# A nanobody against a LytTR-type domain from Porphyromonas

The surface this nanobody covers is built mostly from β-strands, with hydrophobic and aromatic side chains bordered by polar and charged ones. It belongs to an HTH LytTR-type domain-containing protein from Porphyromonas, and the sequence shown may be just one domain of it. All structures and binding effects here come from computational prediction, not measurement.

Target sequence: MVVYKKSCHKEYMIVDFYDQICCLLGDSHRVYIIYNDFTVRSLPLSIEIAQEITRKFYFERINYYTIINTRYFQRVKSCRMLELKNGMKFKVSRRKWHLFKE

Starting nanobody: QVQLVESGGGLVQAGDSLRLSCAASGRSVSDYNMGWFRQALGKEREFVAVIQGGRGRRYYTDSVKGRFTISRDNAKNTVYLQMNSLKPEDTAVYYCARDDGSYGGGFVFQRAYAYWGQGTQVTVSS

Here is the predicted structure of the unmutated complex.
């Protein structure tokens, strides 16, 4: 699991074993990586950048502050609630709900 | 209303252990996400650990994983943070926090917590 700095623009790139990440939580300042071993790692980058980095690895942004690893999707419940295999629950935005509804 | 009172802070040497307590008034701590945050001088308050409502799943920031253990005693309505192998970098004011009972996945965010203790100072000298 490797995180490295992109030198020409002082950017950080997340290069993780994506199968170990359950979800990413964040805002415009920080992203928190939630691992399947219950460790939380903090990186100083926006959720928008995290979304761009993870887009091609089957991650999906489901609301303002949450990006899930779709490999960890468990089920959906009433009221646009999504549950991950680790038991975490999130409200899915109206715009993204169509990706998960039965 | 709900009050959270931290205790157990102090001055210790590197390698020592401390146990922080967070005594809660009101409804059982098992009904809420209960978190510990810390703030070092000149830094932002940062997430340390959470014990989630219900099943009690526990999450830790990577710098404390394996050294710190969060737990709760429902009979005493108290949450604990056992801190082993303390390092000077652990020096901070430690805050206990309680969410609104939603069990939301956003437990890393300070804004997810409705109630906060006044904090207890932990100082680790080399």
């Amino acid at each position: 699991m490797v995180v490295y700095k992109k030198s020409c623009h002082k950017e950080y790139m997340i290069v993780d074993f994506y199968d170990q990440i359950c979800c990413l939580l964040g805002d415009s300042h920080r992203v928190y990586i939630i691992y399947n071993d219950f460790t939380v790692r903090s990186l100083p980058l926006s959720i928008e950048i995290a979304q761009e980095i993870t887009r091609k690895f089957y991650f999906e942004r489901i609301n303002y502050y949450t990006i899930i690893n779709t490999r960890y999707f468990q089920r959906v419940k009433s009221c646009r609630m999504l549950e991950l295999k680790n038991g975490m629950k999130f409200k899915v935005s109206r715009r993204k709900w169509h990706l998960f509804k039965e | 209303q709900v009050q959270l009172v931290e205790s157990g802070g102090g001055l210790v040497q590197a390698g020592d252990s401390l146990r922080l307590s967070c005594a809660a008034s009101g409804r059982s701590v098992s009904d809420y996400n209960m978190g510990w945050f810390r703030q070092a001088l000149g830094k932002e308050r940062e997430f340390v650990a959470v014990i989630q409502g219900g099943r009690g799943r526990r999450y830790y920031t990577d710098s404390v994983k394996g050294r710190f253990t969060i737990s709760r005693d429902n009979a005493k309505n108290t949450v604990y943070l056992q801190m082993n192998s303390l390092k000077p970098e652990d020096t901070a004011v430690y805050y206990c926090a309680r969410d609104d009972g939603s069990y939301g996945g956003g437990f890393v965010f300070q804004r997810a917590y409705a109630y906060w203790g006044q904090g207890t100072q932990v100082t680790v000298s080399s």

Numbering runs sequentially along each chain, without an antibody numbering scheme. In the starting model, the binder's framework residues Tyr60 and Asp62 pair backbone to backbone with the target strand bearing Phe38 and Val40. The binder's CDR2 lies against that same strand, while CDR3 reaches target Leu25, Tyr32, Tyr65 and Met88. Every mutation is made in the binder, and each variant is compared with the parent sequence, the best design up to that point.

## 1. Phe107Leu

Which direction does predicted binding move with Phe107Leu? Sharply downward. In the parent, this CDR3 phenylalanine rests against target Met88, whereas the variant cannot be placed on the target with confidence. Leucine keeps the hydrophobic character but lacks the broad, flat face that often suits a methionine partner, which may explain the loss.

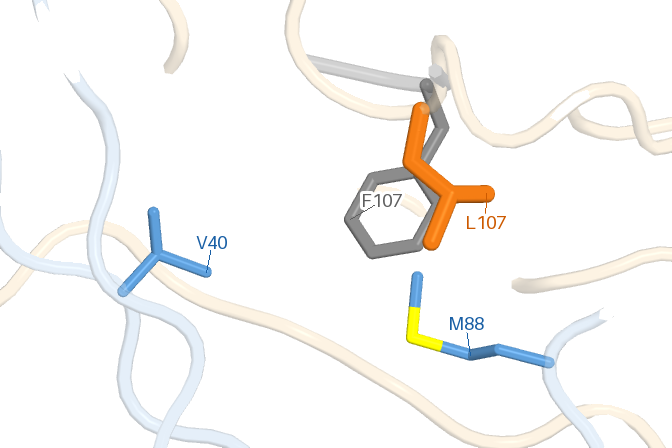
Phe107Leu near target Val40 and Met88, with the old side chain in gray, the new one in orange and target residues in blue. Each close-up shows one of several predicted models, with close polar atoms joined by dashes; the description keeps to bonds found in a majority of the models.

## 2. Tyr59Met

What is the computed verdict on Tyr59Met? Strongly detrimental. The CDR2 tyrosine lies across target Ile34, Phe38 and Val40 and hydrogen-bonds to Asn86. With methionine, no reliable binding mode emerges. A flexible chain without a hydroxyl probably replaces neither the ring's coverage nor its polar contact.

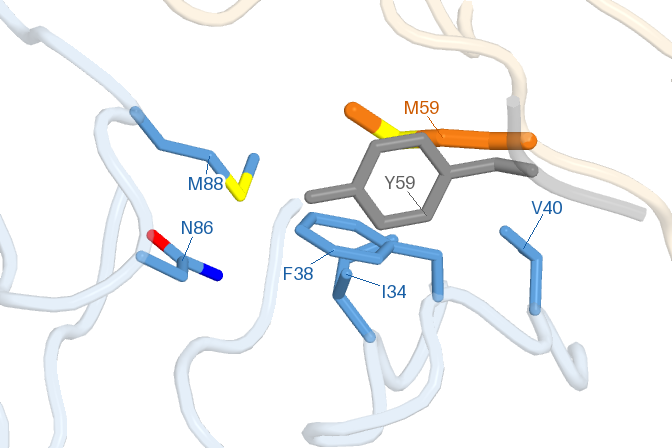
Tyr59Met with target Ile34, Phe38, Val40, Asn86 and Met88.

## 3. Arg111Trp

How would Arg111Trp change the interaction with the target? It is predicted to strengthen it. The CDR3 arginine only grazes target Asp27, while tryptophan settles against target Tyr65. Contact between aromatic rings seems to be worth more here than a loose approach between opposite charges. Trp111 joins the parent sequence.

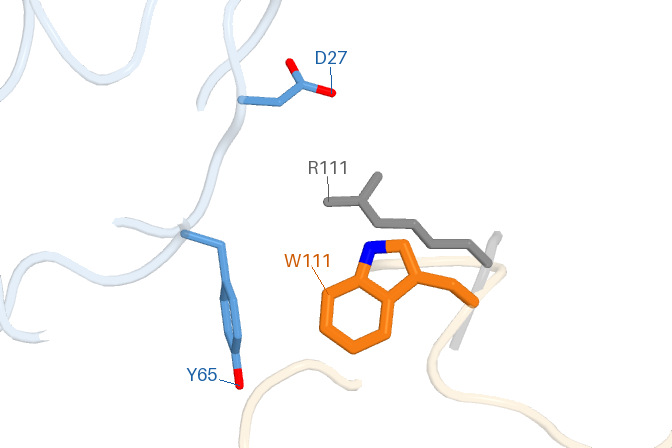
Arg111Trp with target Asp27 and Tyr65.

## 4. Tyr59Glu

Relative to the parent sequence, would Tyr59Glu be expected to raise or lower binding? Lower it, and by a lot. The tyrosine's contacts with target Ile34, Phe38, Val40 and Asn86 give way to an uncertain arrangement. Glutamate can accept hydrogen bonds, but stripping water from its charge against a hydrophobic patch is likely to be costly.

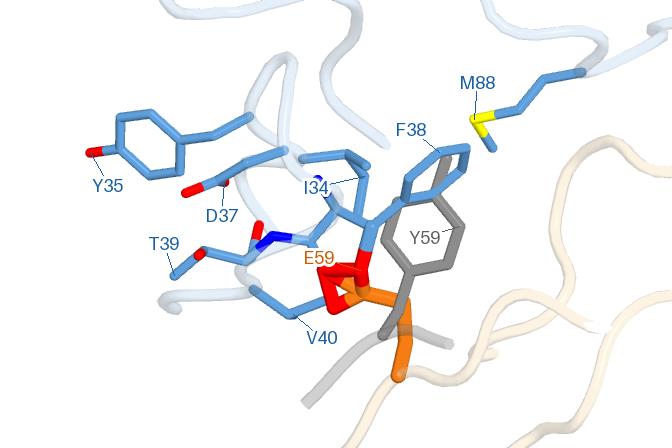
Tyr59Glu with target Ile34, Phe38, Val40, Met88 and nearby residues.

## 5. Phe109Leu

What is the net effect on modelled binding when the parent takes on Phe109Leu? A large net loss. In CDR3, leucine touches the same target residues as phenylalanine: Leu25, Gly26, Tyr32 and Tyr65. Elsewhere, binder Phe47 gains contact with target Tyr32, and binder Tyr59 loses its hydrogen bond to Asn86. These changes do not readily explain so large a drop, though the smaller side chain may fill the site less well.

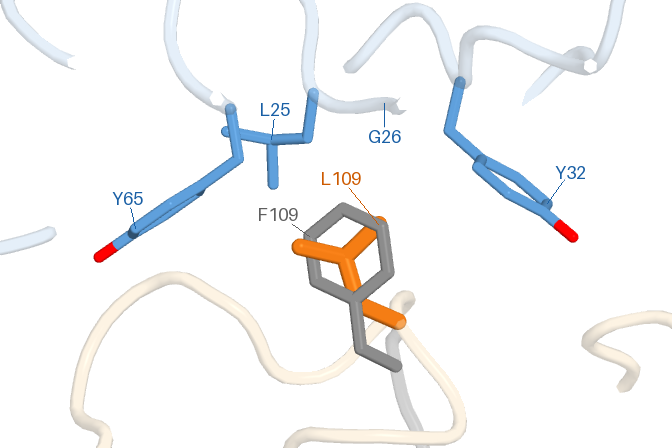
Phe109Leu with target Leu25, Gly26, Tyr32 and Tyr65.

## 6. Tyr59Met

Suppose Tyr59Met were introduced into the parent that now carries Trp111. What would happen to its binding? It is predicted to weaken greatly. This time the model does place methionine, against target Phe38 and Met88, but without the tyrosine's links to Ile34, Val40 and Asn86.

Binder Phe107 picks up target Leu25, while binder Gly105 loses its backbone hydrogen bond with Lys89 and binder Val108 leaves Val40. The disturbance thus appears to spread from CDR2 into CDR3.

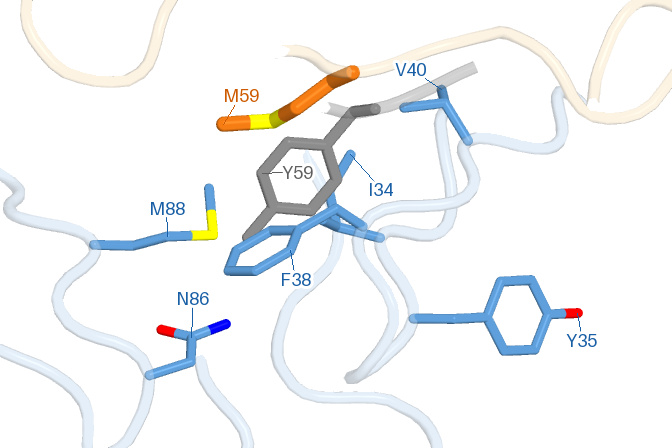
Tyr59Met with target Ile34, Tyr35, Phe38, Val40, Asn86 and Met88.

## 7. Gly106Arg

Which way does computed binding move with Gly106Arg? Downward. This CDR3 glycine has only marginal contact with target Leu25, Tyr65 and Phe90. Arginine reaches Tyr65, but binder Tyr59 loses its hydrogen bond to Asn86. There is evidently room for a side chain, although a long, charged one may be a poor match for these largely hydrophobic neighbors.

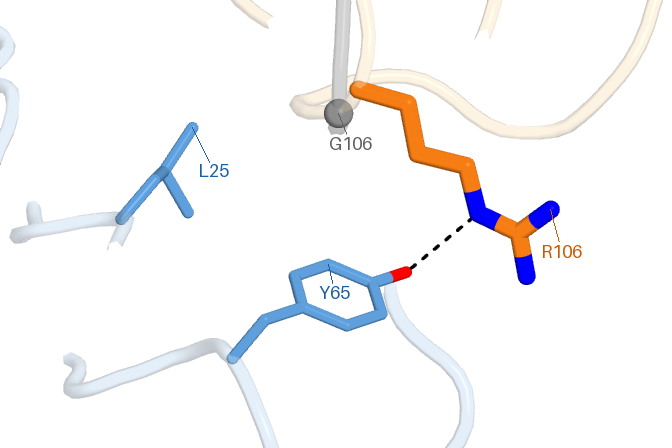
Gly106Arg with target Leu25 and Tyr65.

## 8. Tyr59Arg

What is the predicted verdict on Tyr59Arg? Severely detrimental. Where tyrosine covers target Ile34, Phe38 and Val40, arginine leaves the binder without a convincing placement. Both signs of charge have now fared badly, which suggests that the patch favors an uncharged ring.

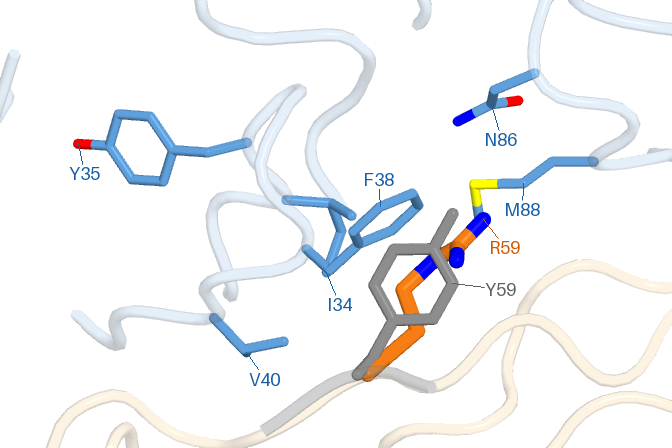
Tyr59Arg with target Ile34, Tyr35, Phe38, Val40, Asn86 and Met88.

## 9. Phe107Tyr

How would Phe107Tyr change the modelled interaction? It would weaken it greatly. The ring that meets target Met88 is retained, yet the complex is no longer predicted with confidence. Aromatic character alone is therefore not enough. The added hydroxyl may crowd the site or lack a hydrogen-bond partner.

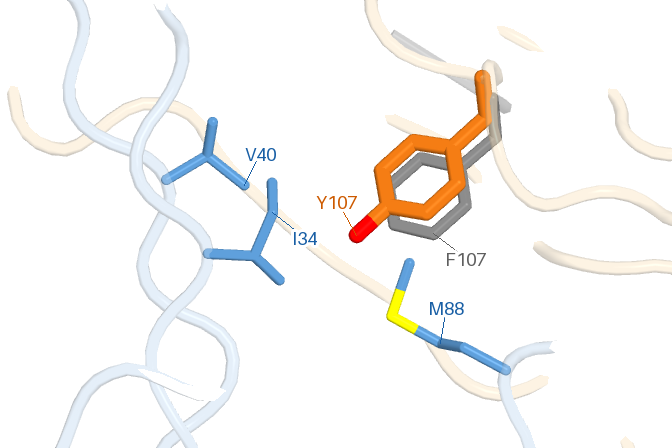
Phe107Tyr with target Ile34, Val40 and Met88.

## 10. Gly104Arg/Phe109Met

Would Gly104Arg/Phe109Met be expected to raise or lower binding relative to the parent? Lower it substantially. At CDR3 position 104, arginine merely brushes target Lys89, as glycine does. Met109 keeps target Leu25, Gly26 and Tyr32 but loses Tyr65.

Removing the ring may hurt, as Phe109Leu suggests, and so may putting a positive charge near a lysine. This variant cannot separate the two.

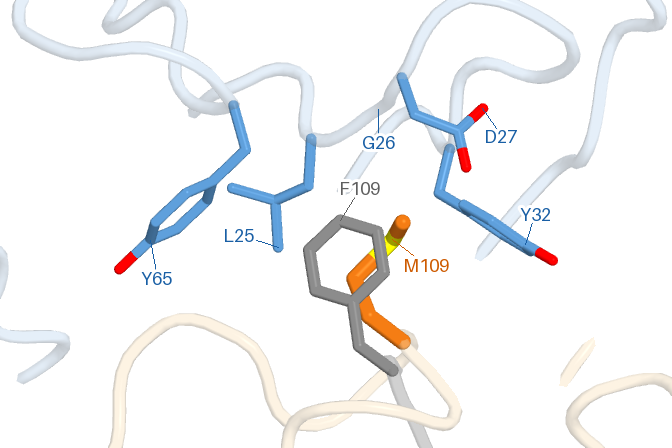
Phe109Met with target Leu25, Gly26, Asp27, Tyr32 and Tyr65.

## 11. Tyr59Asp

What net effect is predicted when the parent is altered to give Tyr59Asp? A heavy loss in binding. The model finds no dependable way to seat the variant. Aspartate is probably too short to span target Ile34, Phe38 and Val40 as tyrosine does, and it shares glutamate's problem of charge.

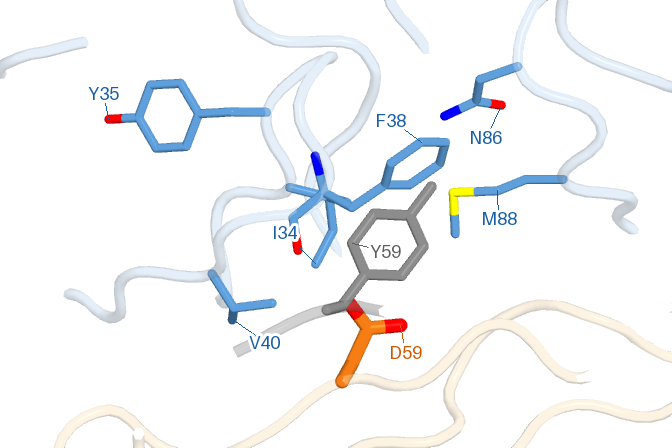
Tyr59Asp with target Ile34, Tyr35, Phe38, Val40, Asn86 and Met88.

## 12. Phe107Ala

Suppose Phe107Ala were introduced. What would happen to predicted binding? It would fall steeply. The ring against target Met88 shrinks to a methyl group, and the binder's position becomes uncertain. Together with the leucine and tyrosine results, this points to a site closely fitted to phenylalanine.

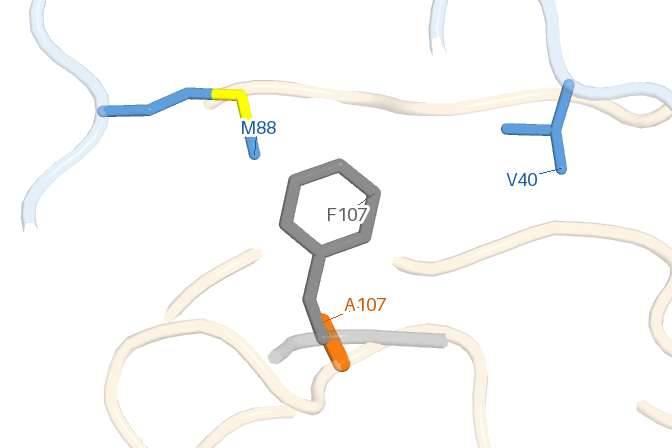
Phe107Ala with target Val40 and Met88.

## 13. Tyr59Trp

In which direction does Tyr59Trp move modelled binding? Downward, though less steeply than the other replacements at this position. Tryptophan preserves contact with target Ile34, Phe38 and Val40 and also lies against Asn86 and Met88, but it makes no hydrogen bond to Asn86. A ring seems to meet much of the need, with tyrosine's size or hydroxyl fitting better.

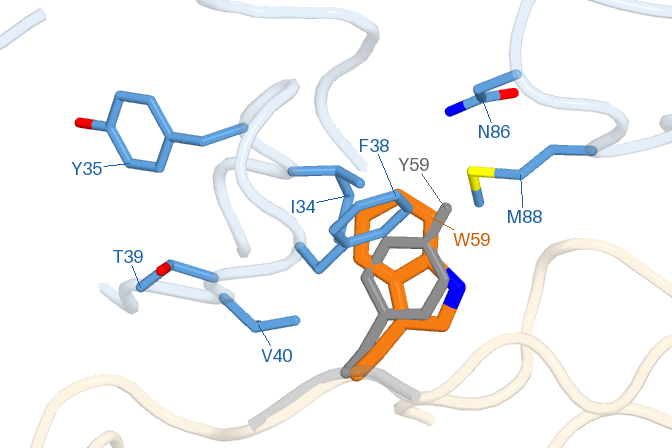
Tyr59Trp with target Ile34, Phe38, Val40, Asn86, Met88 and nearby residues.

## 14. Arg57Ile

And the computed verdict on Arg57Ile? About neutral. In the current parent, this CDR2 arginine leans on target Phe38 and hydrogen-bonds to the backbone of Asn86. Isoleucine keeps only the Phe38 contact, so the charge and hydrogen bond appear dispensable, or are offset by the hydrophobic side chain. The parent keeps Arg57.

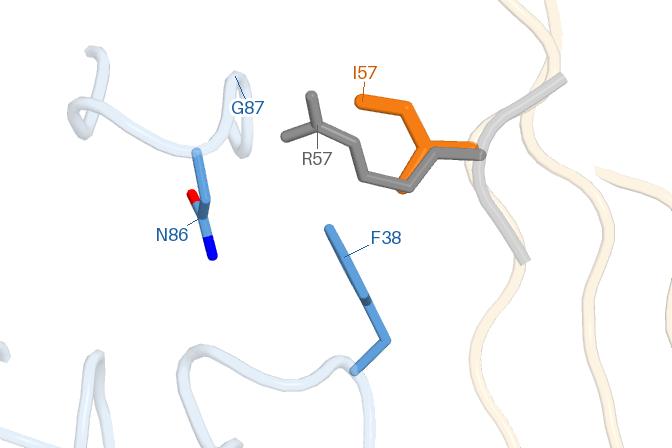
Arg57Ile with target Phe38, Asn86 and Gly87.

## 15. Arg57Asn/Gly106Tyr

How would Arg57Asn/Gly106Tyr change the interaction? The prediction is that it would strengthen it. Asn57 stays against target Phe38 but gives up the hydrogen bond to Asn86. Tyr106 fills the space that glycine leaves beside target Leu25, Tyr65 and Phe90, and hydrogen-bonds to Asn63 and Thr66. Binder Phe107 gains target Ile34, while binder Phe109 loses Tyr65.

A hydrophobic ring with a polar tip looks well matched to that space, but this comparison cannot assign the gain to either mutation. Both enter the parent sequence.

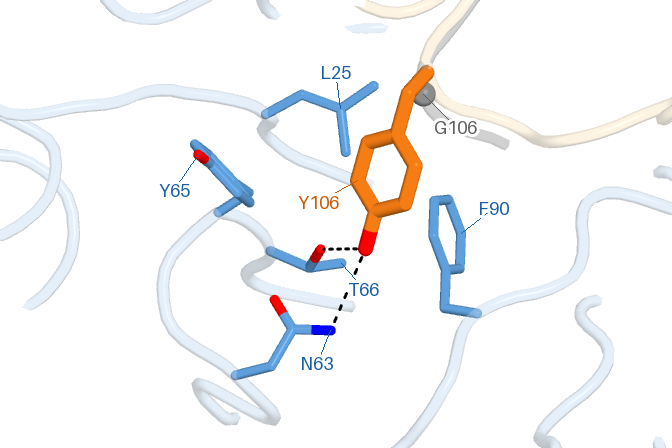
Gly106Tyr with target Leu25, Asn63, Tyr65, Thr66 and Phe90.

## 16. Tyr106Ser

Relative to this new parent, would Tyr106Ser be expected to raise or lower binding? Lower it, most likely. Serine scarcely reaches target Leu25 and Phe90, and the tyrosine's contacts with Tyr65, Asn63 and Thr66 disappear. Binder Phe107 also leaves target Ile34.

Gains elsewhere do not compensate: binder Asp62 forms a salt bridge with Arg41, binder Lys65 rests on Thr39, and binder Phe109 returns to target Tyr65. Since Asn57 is unchanged, the result supports a contribution from Tyr106 itself.

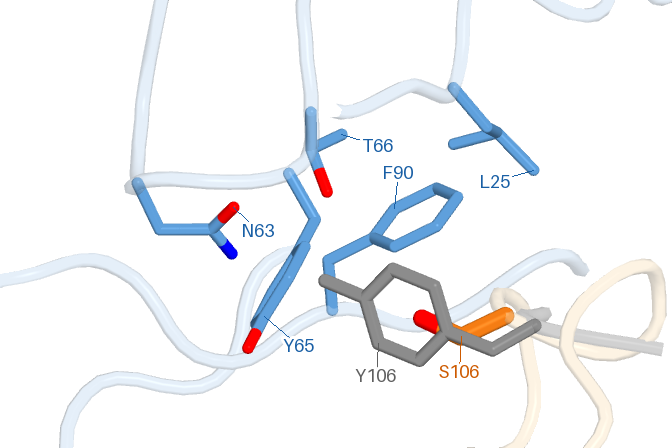
Tyr106Ser with target Leu25, Asn63, Tyr65, Thr66 and Phe90.

## 17. Gly105Ser

What is the net computed effect of Gly105Ser? A gain in binding. In this parent, the CDR3 glycine only skims target Leu25, Met88, Lys89 and Phe90. Serine sits against Met88 and Phe90 and hydrogen-bonds to the backbone of Lys89, although binder Phe107 loses contact with Ile34. A small polar side chain plausibly closes a gap and secures the loop to the target strand. Ser105 is carried forward.

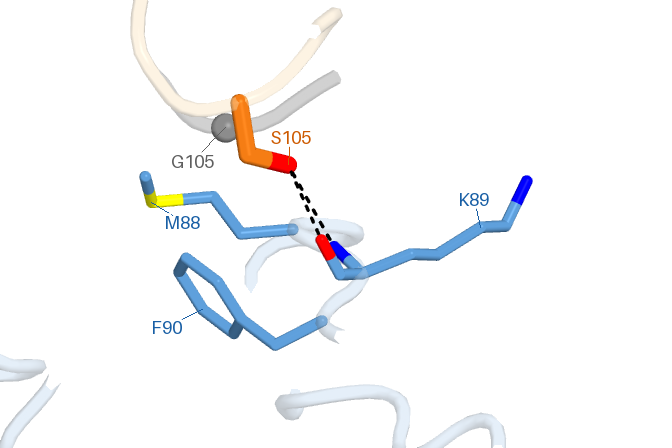
Gly105Ser with target Met88, Lys89 and Phe90.

## 18. Tyr106Arg/Phe107Ser

Suppose Tyr106Arg/Phe107Ser were introduced. What would happen to its binding? It is expected to weaken drastically. The variant has no trustworthy modelled position, having lost both the ring between target Leu25, Tyr65 and Phe90 and the ring against Met88. Earlier single mutations suggest that both positions matter, but their shares of this loss are unknown.

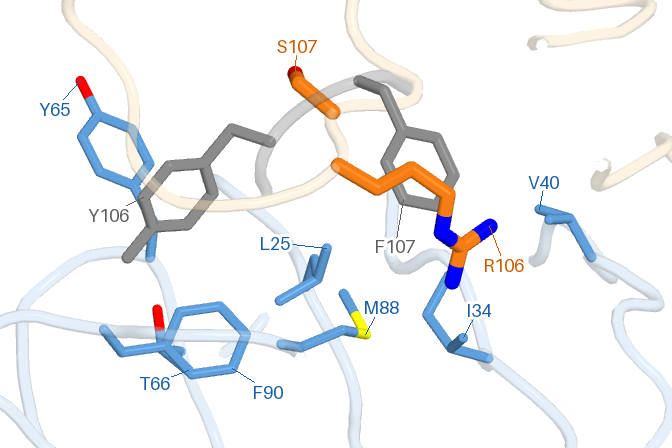
Tyr106Arg/Phe107Ser laid onto the earlier design's pose, with target Leu25, Tyr65, Thr66, Met88, Phe90 and nearby residues.

## 19. Val108Pro

Where does predicted binding go with Val108Pro? Far downward. The CDR3 valine nestles among target Leu25, Tyr32 and Val40, whereas the proline variant yields no credible complex. Proline restricts the backbone and removes its amide hydrogen, so it may distort the loop that presents the neighboring aromatic residues.

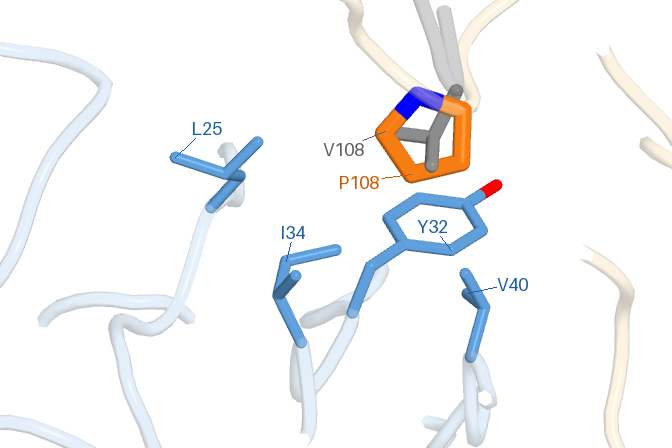
Val108Pro laid onto the earlier design's pose, with target Leu25, Tyr32, Ile34 and Val40.

## What this target wants from a binder

The best design is the Gly105Ser variant, which differs from the start by Arg57Asn/Gly105Ser/Gly106Tyr/Arg111Trp. It is predicted to bind far better than the starting nanobody, and its interface is modelled with confidence.

Final sequence: QVQLVESGGGLVQAGDSLRLSCAASGRSVSDYNMGWFRQALGKEREFVAVIQGGRGNRYYTDSVKGRFTISRDNAKNTVYLQMNSLKPEDTAVYYCARDDGSYGSYFVFQWAYAYWGQGTQVTVSS

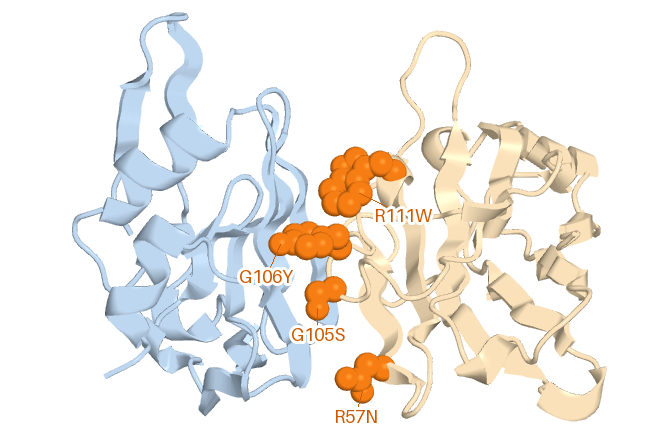
The whole final complex, with the target in pale blue, the binder in pale orange and the side chains that differ from the start as orange spheres.

The predictions favor a hydrophobic core in which the binder places Tyr59 over target Ile34, Phe38 and Val40, Phe107 against Met88, and Val108 and Phe109 beside Leu25 and Tyr32. Tyr59's hydrogen bond to Asn86 is absent from the final model, so its ring may be the more lasting feature.

Around that core, they favor turning marginal contacts into close ones. The binder does best with a small hydrogen-bonding serine at 105, a tyrosine at 106 whose tip reaches target Asn63 and Thr66, and a tryptophan at 111 against target Tyr65. Position 57 appears tolerant, and asparagine there has no demonstrated benefit of its own.

The framework contacts persist in the final model, though no mutation tests them. Binder Tyr60 and Asp62 pair with the target strand, binder Phe47 touches Val40, and binder Lys65 forms a salt bridge with Asp37 and a hydrogen bond with Thr39.

The predictions argue against charge at binder positions 59 and 106, proline at 108, and removing the ring at 59, 106, 107 or 109. Even exchanging one aromatic residue for another is disfavored at 59 and 107, where the exact shape seems to matter.